# Minibinder design review: a CarD-like/TRCF protein

The target is a CarD-like/TRCF RNAP-interacting domain-containing protein from Trichococcus.

Target sequence: MSARFFVAFGKDMEDYMYKVNDLIVYGNEGVCRVEAIEVMNVTAVANDRLYYVLKPLYRNGTVFTPVDTKVFMRPVISADDAQEIIEQIPSIETDVLYSSANLLSDHYDKAMERHDCKYLIQVIKTVYLKNQIAATKNKKVSETDRRYMKKAEEMLYGEFAVVLEMPKNDVKAYVEEKVAAIELSLIK

Starting binder sequence: MSEEERERTKKLLTKAIIQAMLETGVEYLRVRRDPGGKINKEFEDFLKKLKARNPKLRDRFMRLFNML

Modelled complex:
Amino acid sequence: MSARFFVAFGKDMEDYMYKVNDLIVYGNEGVCRVEAIEVMNVTAVANDRLYYVLKPLYRNGTVFTPVDTKVFMRPVISADDAQEIIEQIPSIETDVLYSSANLLSDHYDKAMERHDCKYLIQVIKTVYLKNQIAATKNKKVSETDRRYMKKAEEMLYGEFAVVLEMPKNDVKAYVEEKVAAIELSLIK
Amino acid sequence: MSEEERERTKKLLTKAIIQAMLETGVEYLRVRRDPGGKINKEFEDFLKKLKARNPKLRDRFMRLFNML
Repeated sequence: MSARFFVAFGKDMEDYMYKVNDLIVYGNEGVCRVEAIEVMNVTAVANDRLYYVLKPLYRNGTVFTPVDTKVFMRPVISADDAQEIIEQIPSIETDVLYSSANLLSDHYDKAMERHDCKYLIQVIKTVYLKNQIAATKNKKVSETDRRYMKKAEEMLYGEFAVVLEMPKNDVKAYVEEKVAAIELSLIK
Repeated sequence: MSEEERERTKKLLTKAIIQAMLETGVEYLRVRRDPGGKINKEFEDFLKKLKARNPKLRDRFMRLFNML
């Protein structure tokens, strides 16, 4: 461990952003724990390469990726940031309601690719609004709407569960309760 | 298998996977096995590429993988 510790404090080109046991959002895998950082010599000593070994928290499997991957990576948000985002949920505007399947998927893909809690909330709120409108006509939202909402919920509630230290299955109810209390306080 | 043997095998498997990724030029790999033994498509495709490039490493890797 001391040799890796020395390398971790080395030059910029030898630095890696995350450490063992860090919690990160990694691409579409969602929240992962950094289980290990491995060094592999490709040829002579000059070609050392570092790999993250990542364990998704809510999915089976293990991910192997170089530390310089182009796949999106960020640390999980703080608990304080999560609470602030929850307080902002009433003010997050729903998006434009697209009817074309092609435009709808492209739009949701752009929102999901931001890997940002506020954009995930926008997707969820937008599909919720579409579902309320469809219900007035005895209809249901499209399968595309349901798929993206489910994906956005899995990503958002997975991160919130980790940072708020609660079971993933409890997160939705917790968030809904907090939002309802905020909305009630605004009436006064 | 003892917990010490399992952890040792996981370490060997990790190094074998990374070596195989380097030899095949694969930049990202998710390794998953469902309880029924089914593996993910990315991993299947990786194994085919590895077999073509370094069948000995592929065989060693699979022995380690199947021990877990």

All structures and binding effects here are computed, and only experiments could confirm them.

## The binder's first helix, its strand and the flanking loops

The first candidate carries E27→N, in the binder loop leading into the strand, and is predicted to be neutral. E27 forms a salt bridge with target R49, whereas the shorter, uncharged asparagine rests against target P66. Binder R32 also loses contact with target N60 and G61. The salt bridge appears dispensable with this replacement, and the starting design remains the incumbent, the best so far.

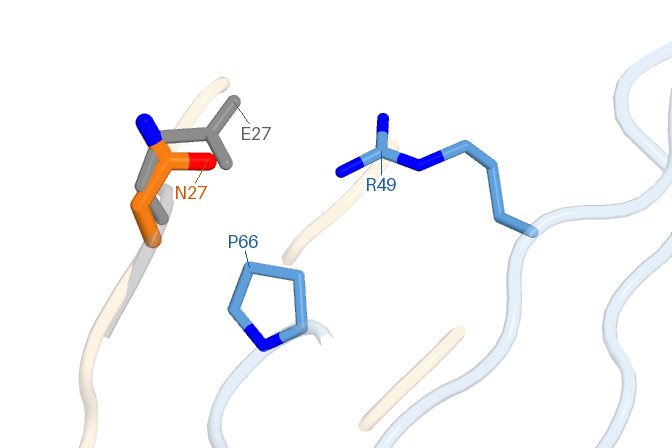
E27→N beside target R49 and P66, with the old side chain in gray, the new one in orange and target residues in blue. These views use one predicted model apiece and draw its polar contacts as dashes; the description keeps to bonds found in a majority of the models.

With I18→Q, in the binder's first helix, the design is predicted to bind far worse. Isoleucine nestles among target E38, M40 and Y51, and the glutamine variant cannot be placed on the target with confidence. A polar amide is probably a poor substitute for a branched hydrocarbon against methionine and an aromatic ring.

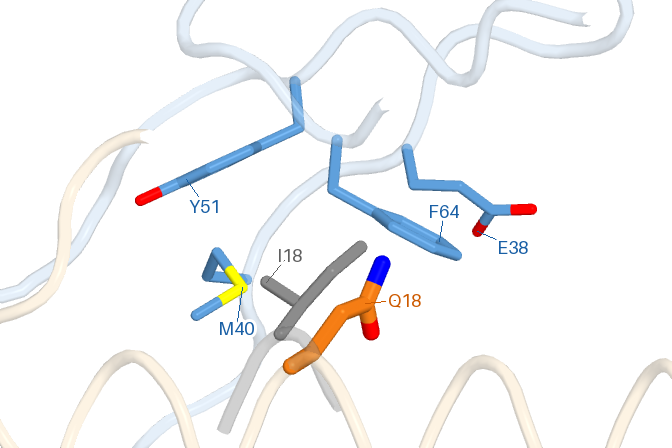
I18→Q with target E38, M40, Y51 and F64.

One helical turn along, M21→E is predicted to be strongly deleterious. The methionine lies against target Y51 and F64, while the mutant yields no reliable binding geometry. The likely cost is that of stripping water from a carboxylate to set it beside aromatic rings that cannot balance its charge.

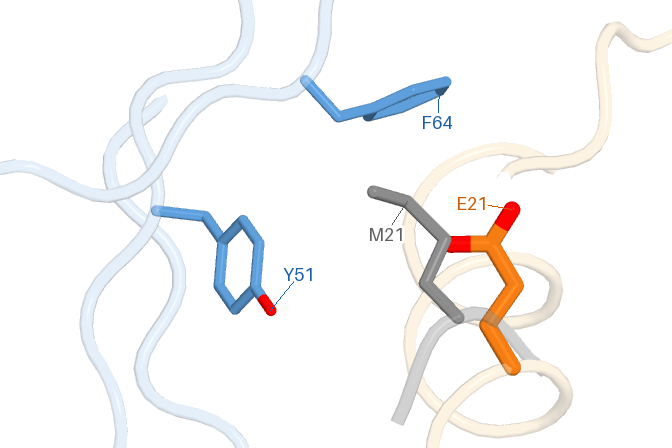
M21→E near target Y51 and F64.

On the binder's strand, R30→Q leaves predicted binding about the same. R30 touches target V63 and R59, bringing positive charges close together. Glutamine keeps the V63 contact, gives up R59 and hydrogen-bonds to target E29. Any relief from repulsion may be offset by lost packing, and the incumbent stays.

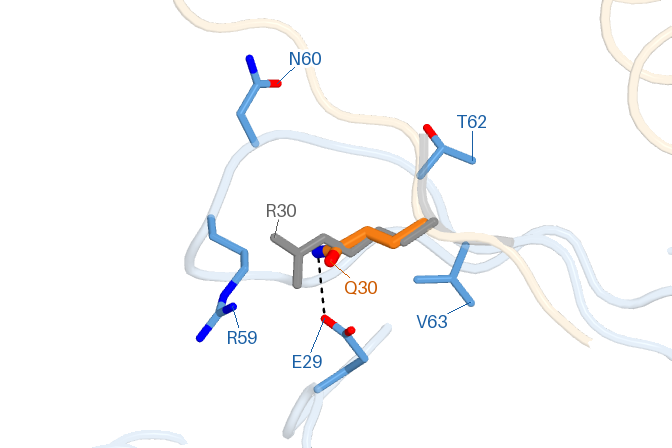
R30→Q among target E29, R59, N60, T62 and V63.

The helix pair I17→M/I18→R is predicted to bind much worse. In the incumbent, I17 leans on target F64 and I18 covers target E38, M40 and Y51. Arginine could in principle pair with E38, but no trustworthy complex emerges to support that. A charge at binder position 18 is a plausible culprit given the glutamine result, although the two mutations cannot be separated.

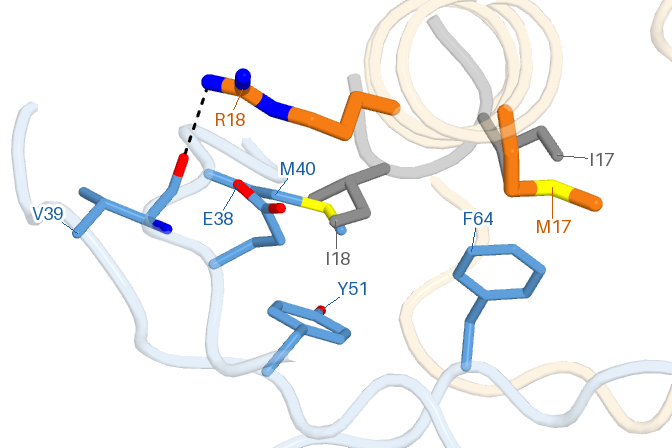
I17→M/I18→R with target E38, V39, M40, Y51 and F64.

The prediction for L29→M, on the strand, is neutral. Both residues make the same backbone-to-backbone hydrogen bond with target F64. Such strand pairing does not directly involve the side chain, which may be why a similarly sized hydrophobic residue fits without adding anything. The incumbent keeps leucine.

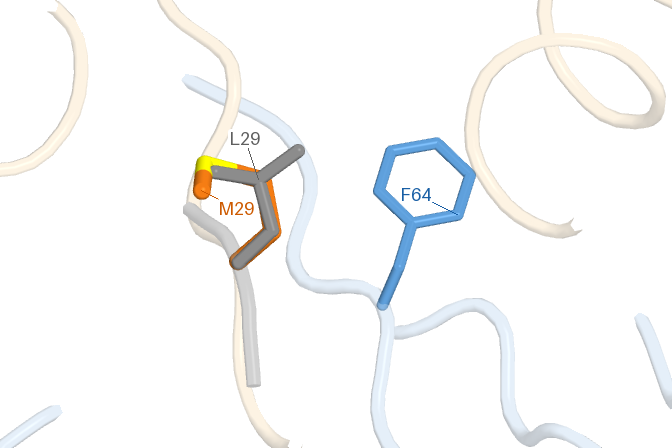
L29→M alongside target F64.

Combining T14→G/M21→Q in the helix has a large deleterious effect on predicted binding. T14 ordinarily meets target E38 and F64, and M21 meets target Y51 and F64; the mutant's position is too uncertain to assign contacts. Glycine removes a side chain and tends to loosen helices, while glutamine makes a greasy contact polar. Either or both could be responsible.

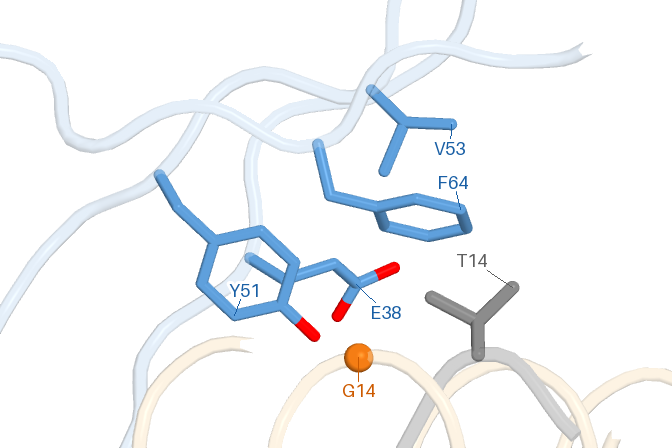
T14→G with target E38, Y51, V53 and F64.

I18→M/V31→A, which alters helix and strand together, is predicted to bind far worse. I18 sits on target E38, M40 and Y51, while V31 touches target F64 and pairs its backbone with target T62. No dependable arrangement is found for the candidate. Both replacements are nonpolar, suggesting that shape and volume matter at one or both sites.

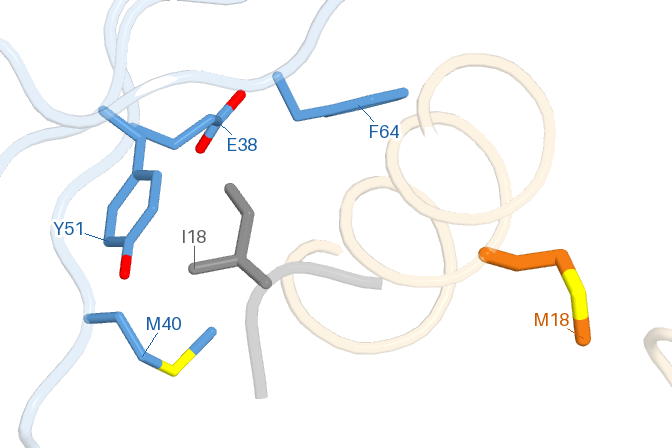
I18→M, with the variant overlaid on the earlier design's pose, beside target E38, M40, Y51 and F64.

The single strand mutation V31→M is predicted to be severely deleterious. Valine combines the backbone bond to target T62 with a side-chain contact to target F64, and with methionine the binder no longer docks convincingly. A compact, β-branched residue favors strand geometry, and a longer, flexible one may not fit the space.

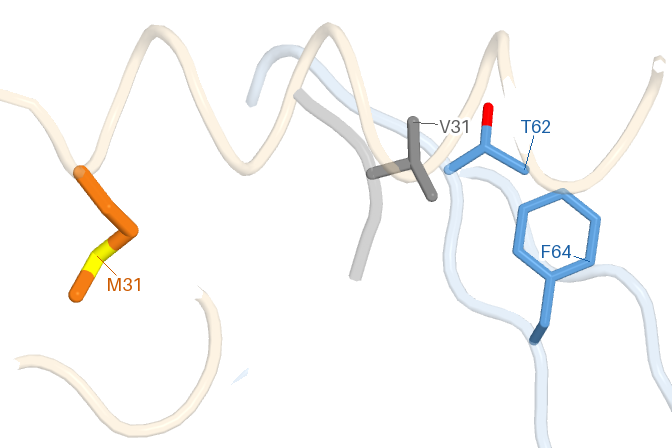
V31→M, with the variant superimposed on the earlier design's pose, next to target T62 and F64.

Back in the helix, I18→S gives much worse predicted binding. The isoleucine's packing with target E38, M40 and Y51 gives way to an uncertain complex. Serine is presumably too small and polar to cover that surface. Together with I18→Q, this points to a need for hydrophobic bulk at the position.

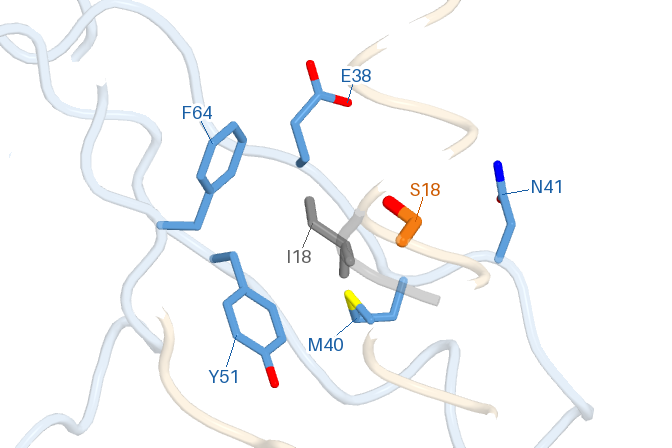
I18→S with target E38, M40, N41, Y51 and F64.

## Around the target's R59–G61 loop

R30→F, on the binder's strand, is predicted to be beneficial, and this candidate becomes the incumbent. Arginine lay against target R59 and V63; phenylalanine spreads along target R59, N60 and G61, while binder R32 loses its G61 contact. Removing the like-charge pairing may help, but glutamine did that without benefit, so the ring's packing along the loop is the likelier explanation.

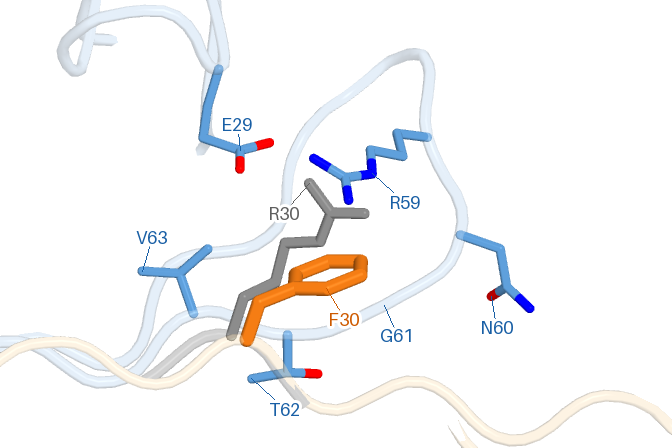
R30→F with target E29, R59, N60, G61, T62 and V63.

Added to this incumbent, M21→S/R32→V is predicted to bind far worse. Binder M21 contacts the target's aromatic surface from the helix, and R32, in the loop after the strand, touches target N60. The candidate has no well-defined bound position. Losing the methionine fits the earlier results at position 21, though valine may contribute too.

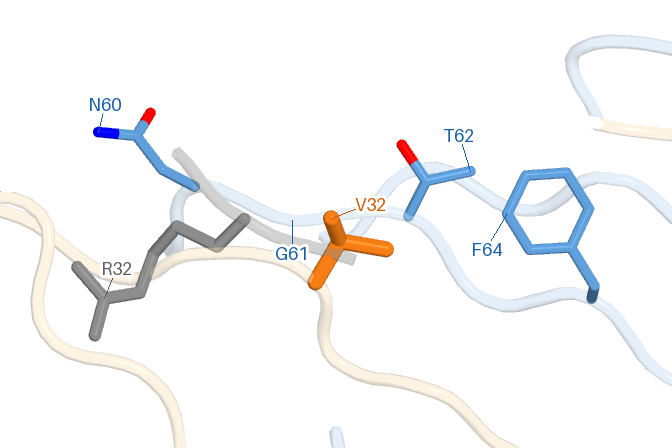
R32→V near target N60, G61, T62 and F64.

The prediction for I17→Q/R32→G is strongly deleterious. These mutations replace the residues touching target F64 and N60, respectively, and leave no credible model of the complex. A polar group against the phenylalanine ring could be costly, as could a more flexible loop, and this pair does not distinguish between them.

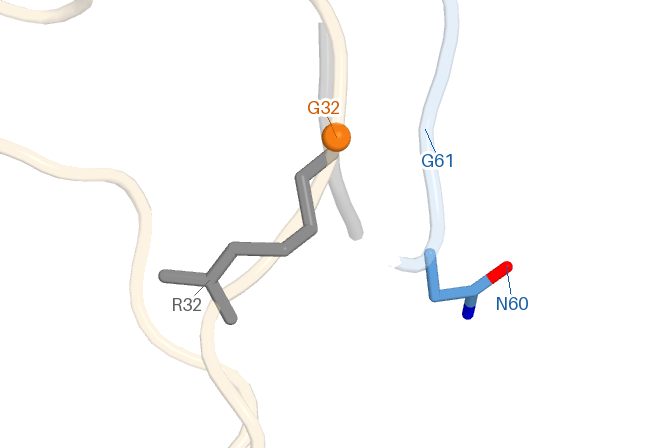
R32→G beside target N60 and G61.

## The binder's strand and its neighbors

E27→S, in the loop before the strand, is predicted to bind worse. In the incumbent, E27 has its salt bridge to target R49 and a backbone hydrogen bond to target T65. Serine only grazes target F64, T65 and P66, although binder F30 gains contact with target V63. Asparagine gave up the bridge without penalty in the starting design, so serine's poorer packing, or the different background, may explain the drop.

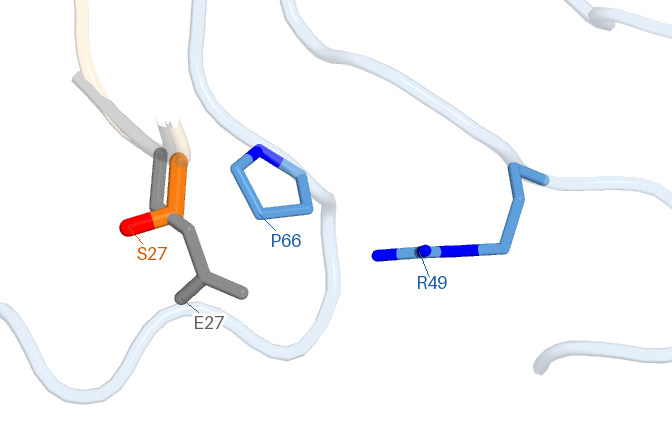
E27→S with target R49 and P66.

F30→R/R32→S is predicted to bind better and takes over as the incumbent. In place of phenylalanine's packing along the target loop, the restored arginine forms a salt bridge with target E29, hydrogen-bonds to the backbone of target N60 and touches target V63 and R59, despite the latter's like charge. S32 keeps the contact with N60.

This candidate differs from the starting design only by R32→S, so its advantage over the start belongs to that mutation. A small, uncharged neighbor may let R30 settle into polar interactions it did not make before.

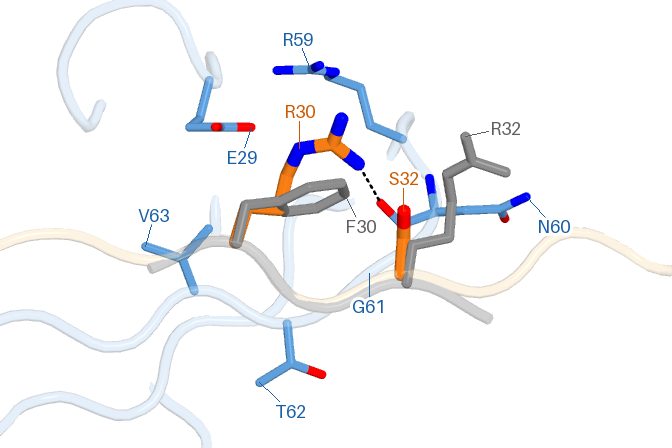
F30→R/R32→S among target E29, R59, N60, G61, T62 and V63.

Just before the strand, Y28→N is predicted to be beneficial and is carried forward. Tyrosine lies against target Y26 and V63 and hydrogen-bonds to target E29. Asparagine instead hydrogen-bonds to target Y26, T65 and T69. Its short amide can both donate and accept, which seems to suit this group of hydroxyl-bearing residues better than a bulky ring does.

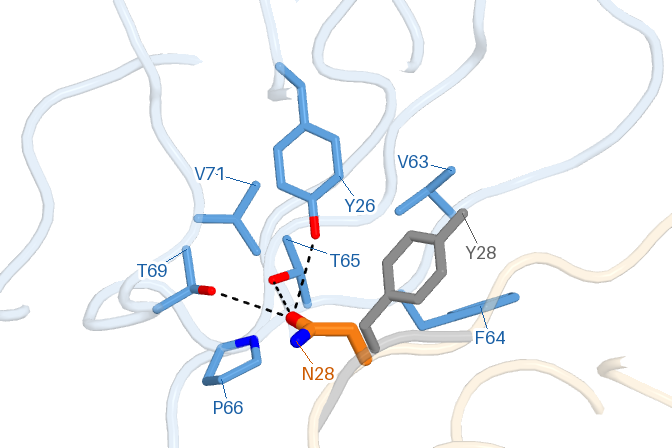
Y28→N with target Y26, V63, F64, T65, P66, T69 and V71.

With M21→F/L29→Y, spanning helix and strand, predicted binding is far worse. Both original residues engage target F64, M21 through its side chain and L29 through its backbone, and the candidate cannot be docked reliably. The larger, rigid rings may crowd the region where helix and strand converge, but neither mutation is tested alone. The incumbent stands.

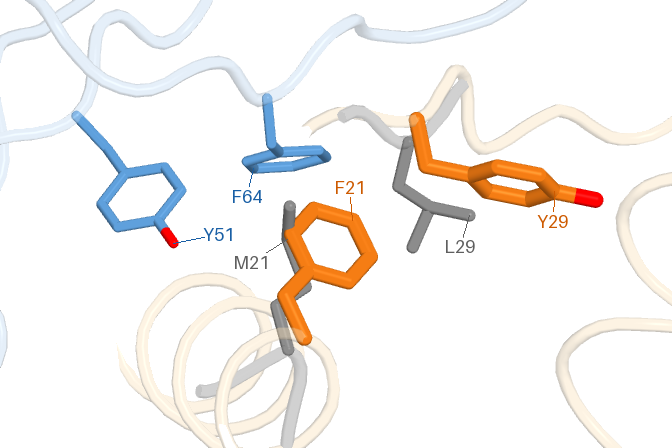
M21→F/L29→Y near target Y51 and F64.

## The whole interface

The best design overall is the start plus Y28→N/R32→S. It is predicted to bind far better than the starting design, and its interface is modelled with confidence.

Final binder sequence: MSEEERERTKKLLTKAIIQAMLETGVENLRVSRDPGGKINKEFEDFLKKLKARNPKLRDRFMRLFNML

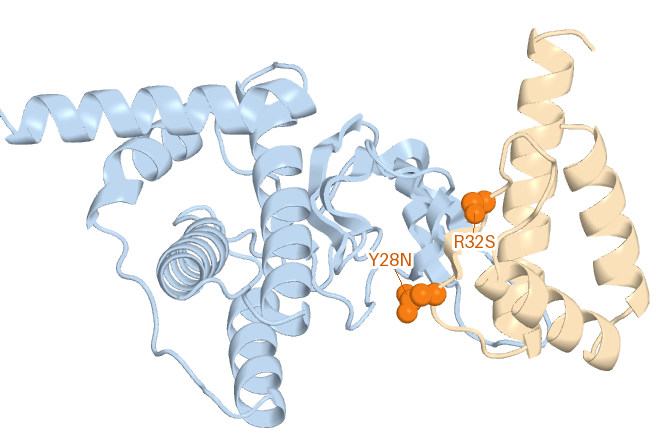
The final complex, with the target in pale blue, the binder in pale orange and the changed side chains, N28 and S32, as orange spheres.

The predictions favor a binder whose helix covers target M40, Y51 and F64 with nonpolar side chains. The clearest evidence is for a branched aliphatic residue at binder I18 and a flexible hydrophobic one at M21. Binder T14 and I17 also touch F64, but are changed only in pairs. Binder L22 against M40 and Y51, and K15 in a salt bridge with target E38, are modelled contacts that no candidate tests.

Beside the helix, the favored designs pair a strand with target F64 and T62 through the backbones of binder L29 and V31. Position 29 accepts leucine or methionine, while position 31 does best with compact valine. Around this strand, the predictions prefer a short amide at 28 for target Y26, T65 and T69, and arginine at 30 for target E29 and N60, accompanied by serine at 32. Position 27 tolerates asparagine in the starting design.

The changes predicted to weaken binding, and so best avoided, are polar or charged residues at binder positions 18 and 21, methionine at 31, serine at 27, and aromatic rings at 21 and 29 together.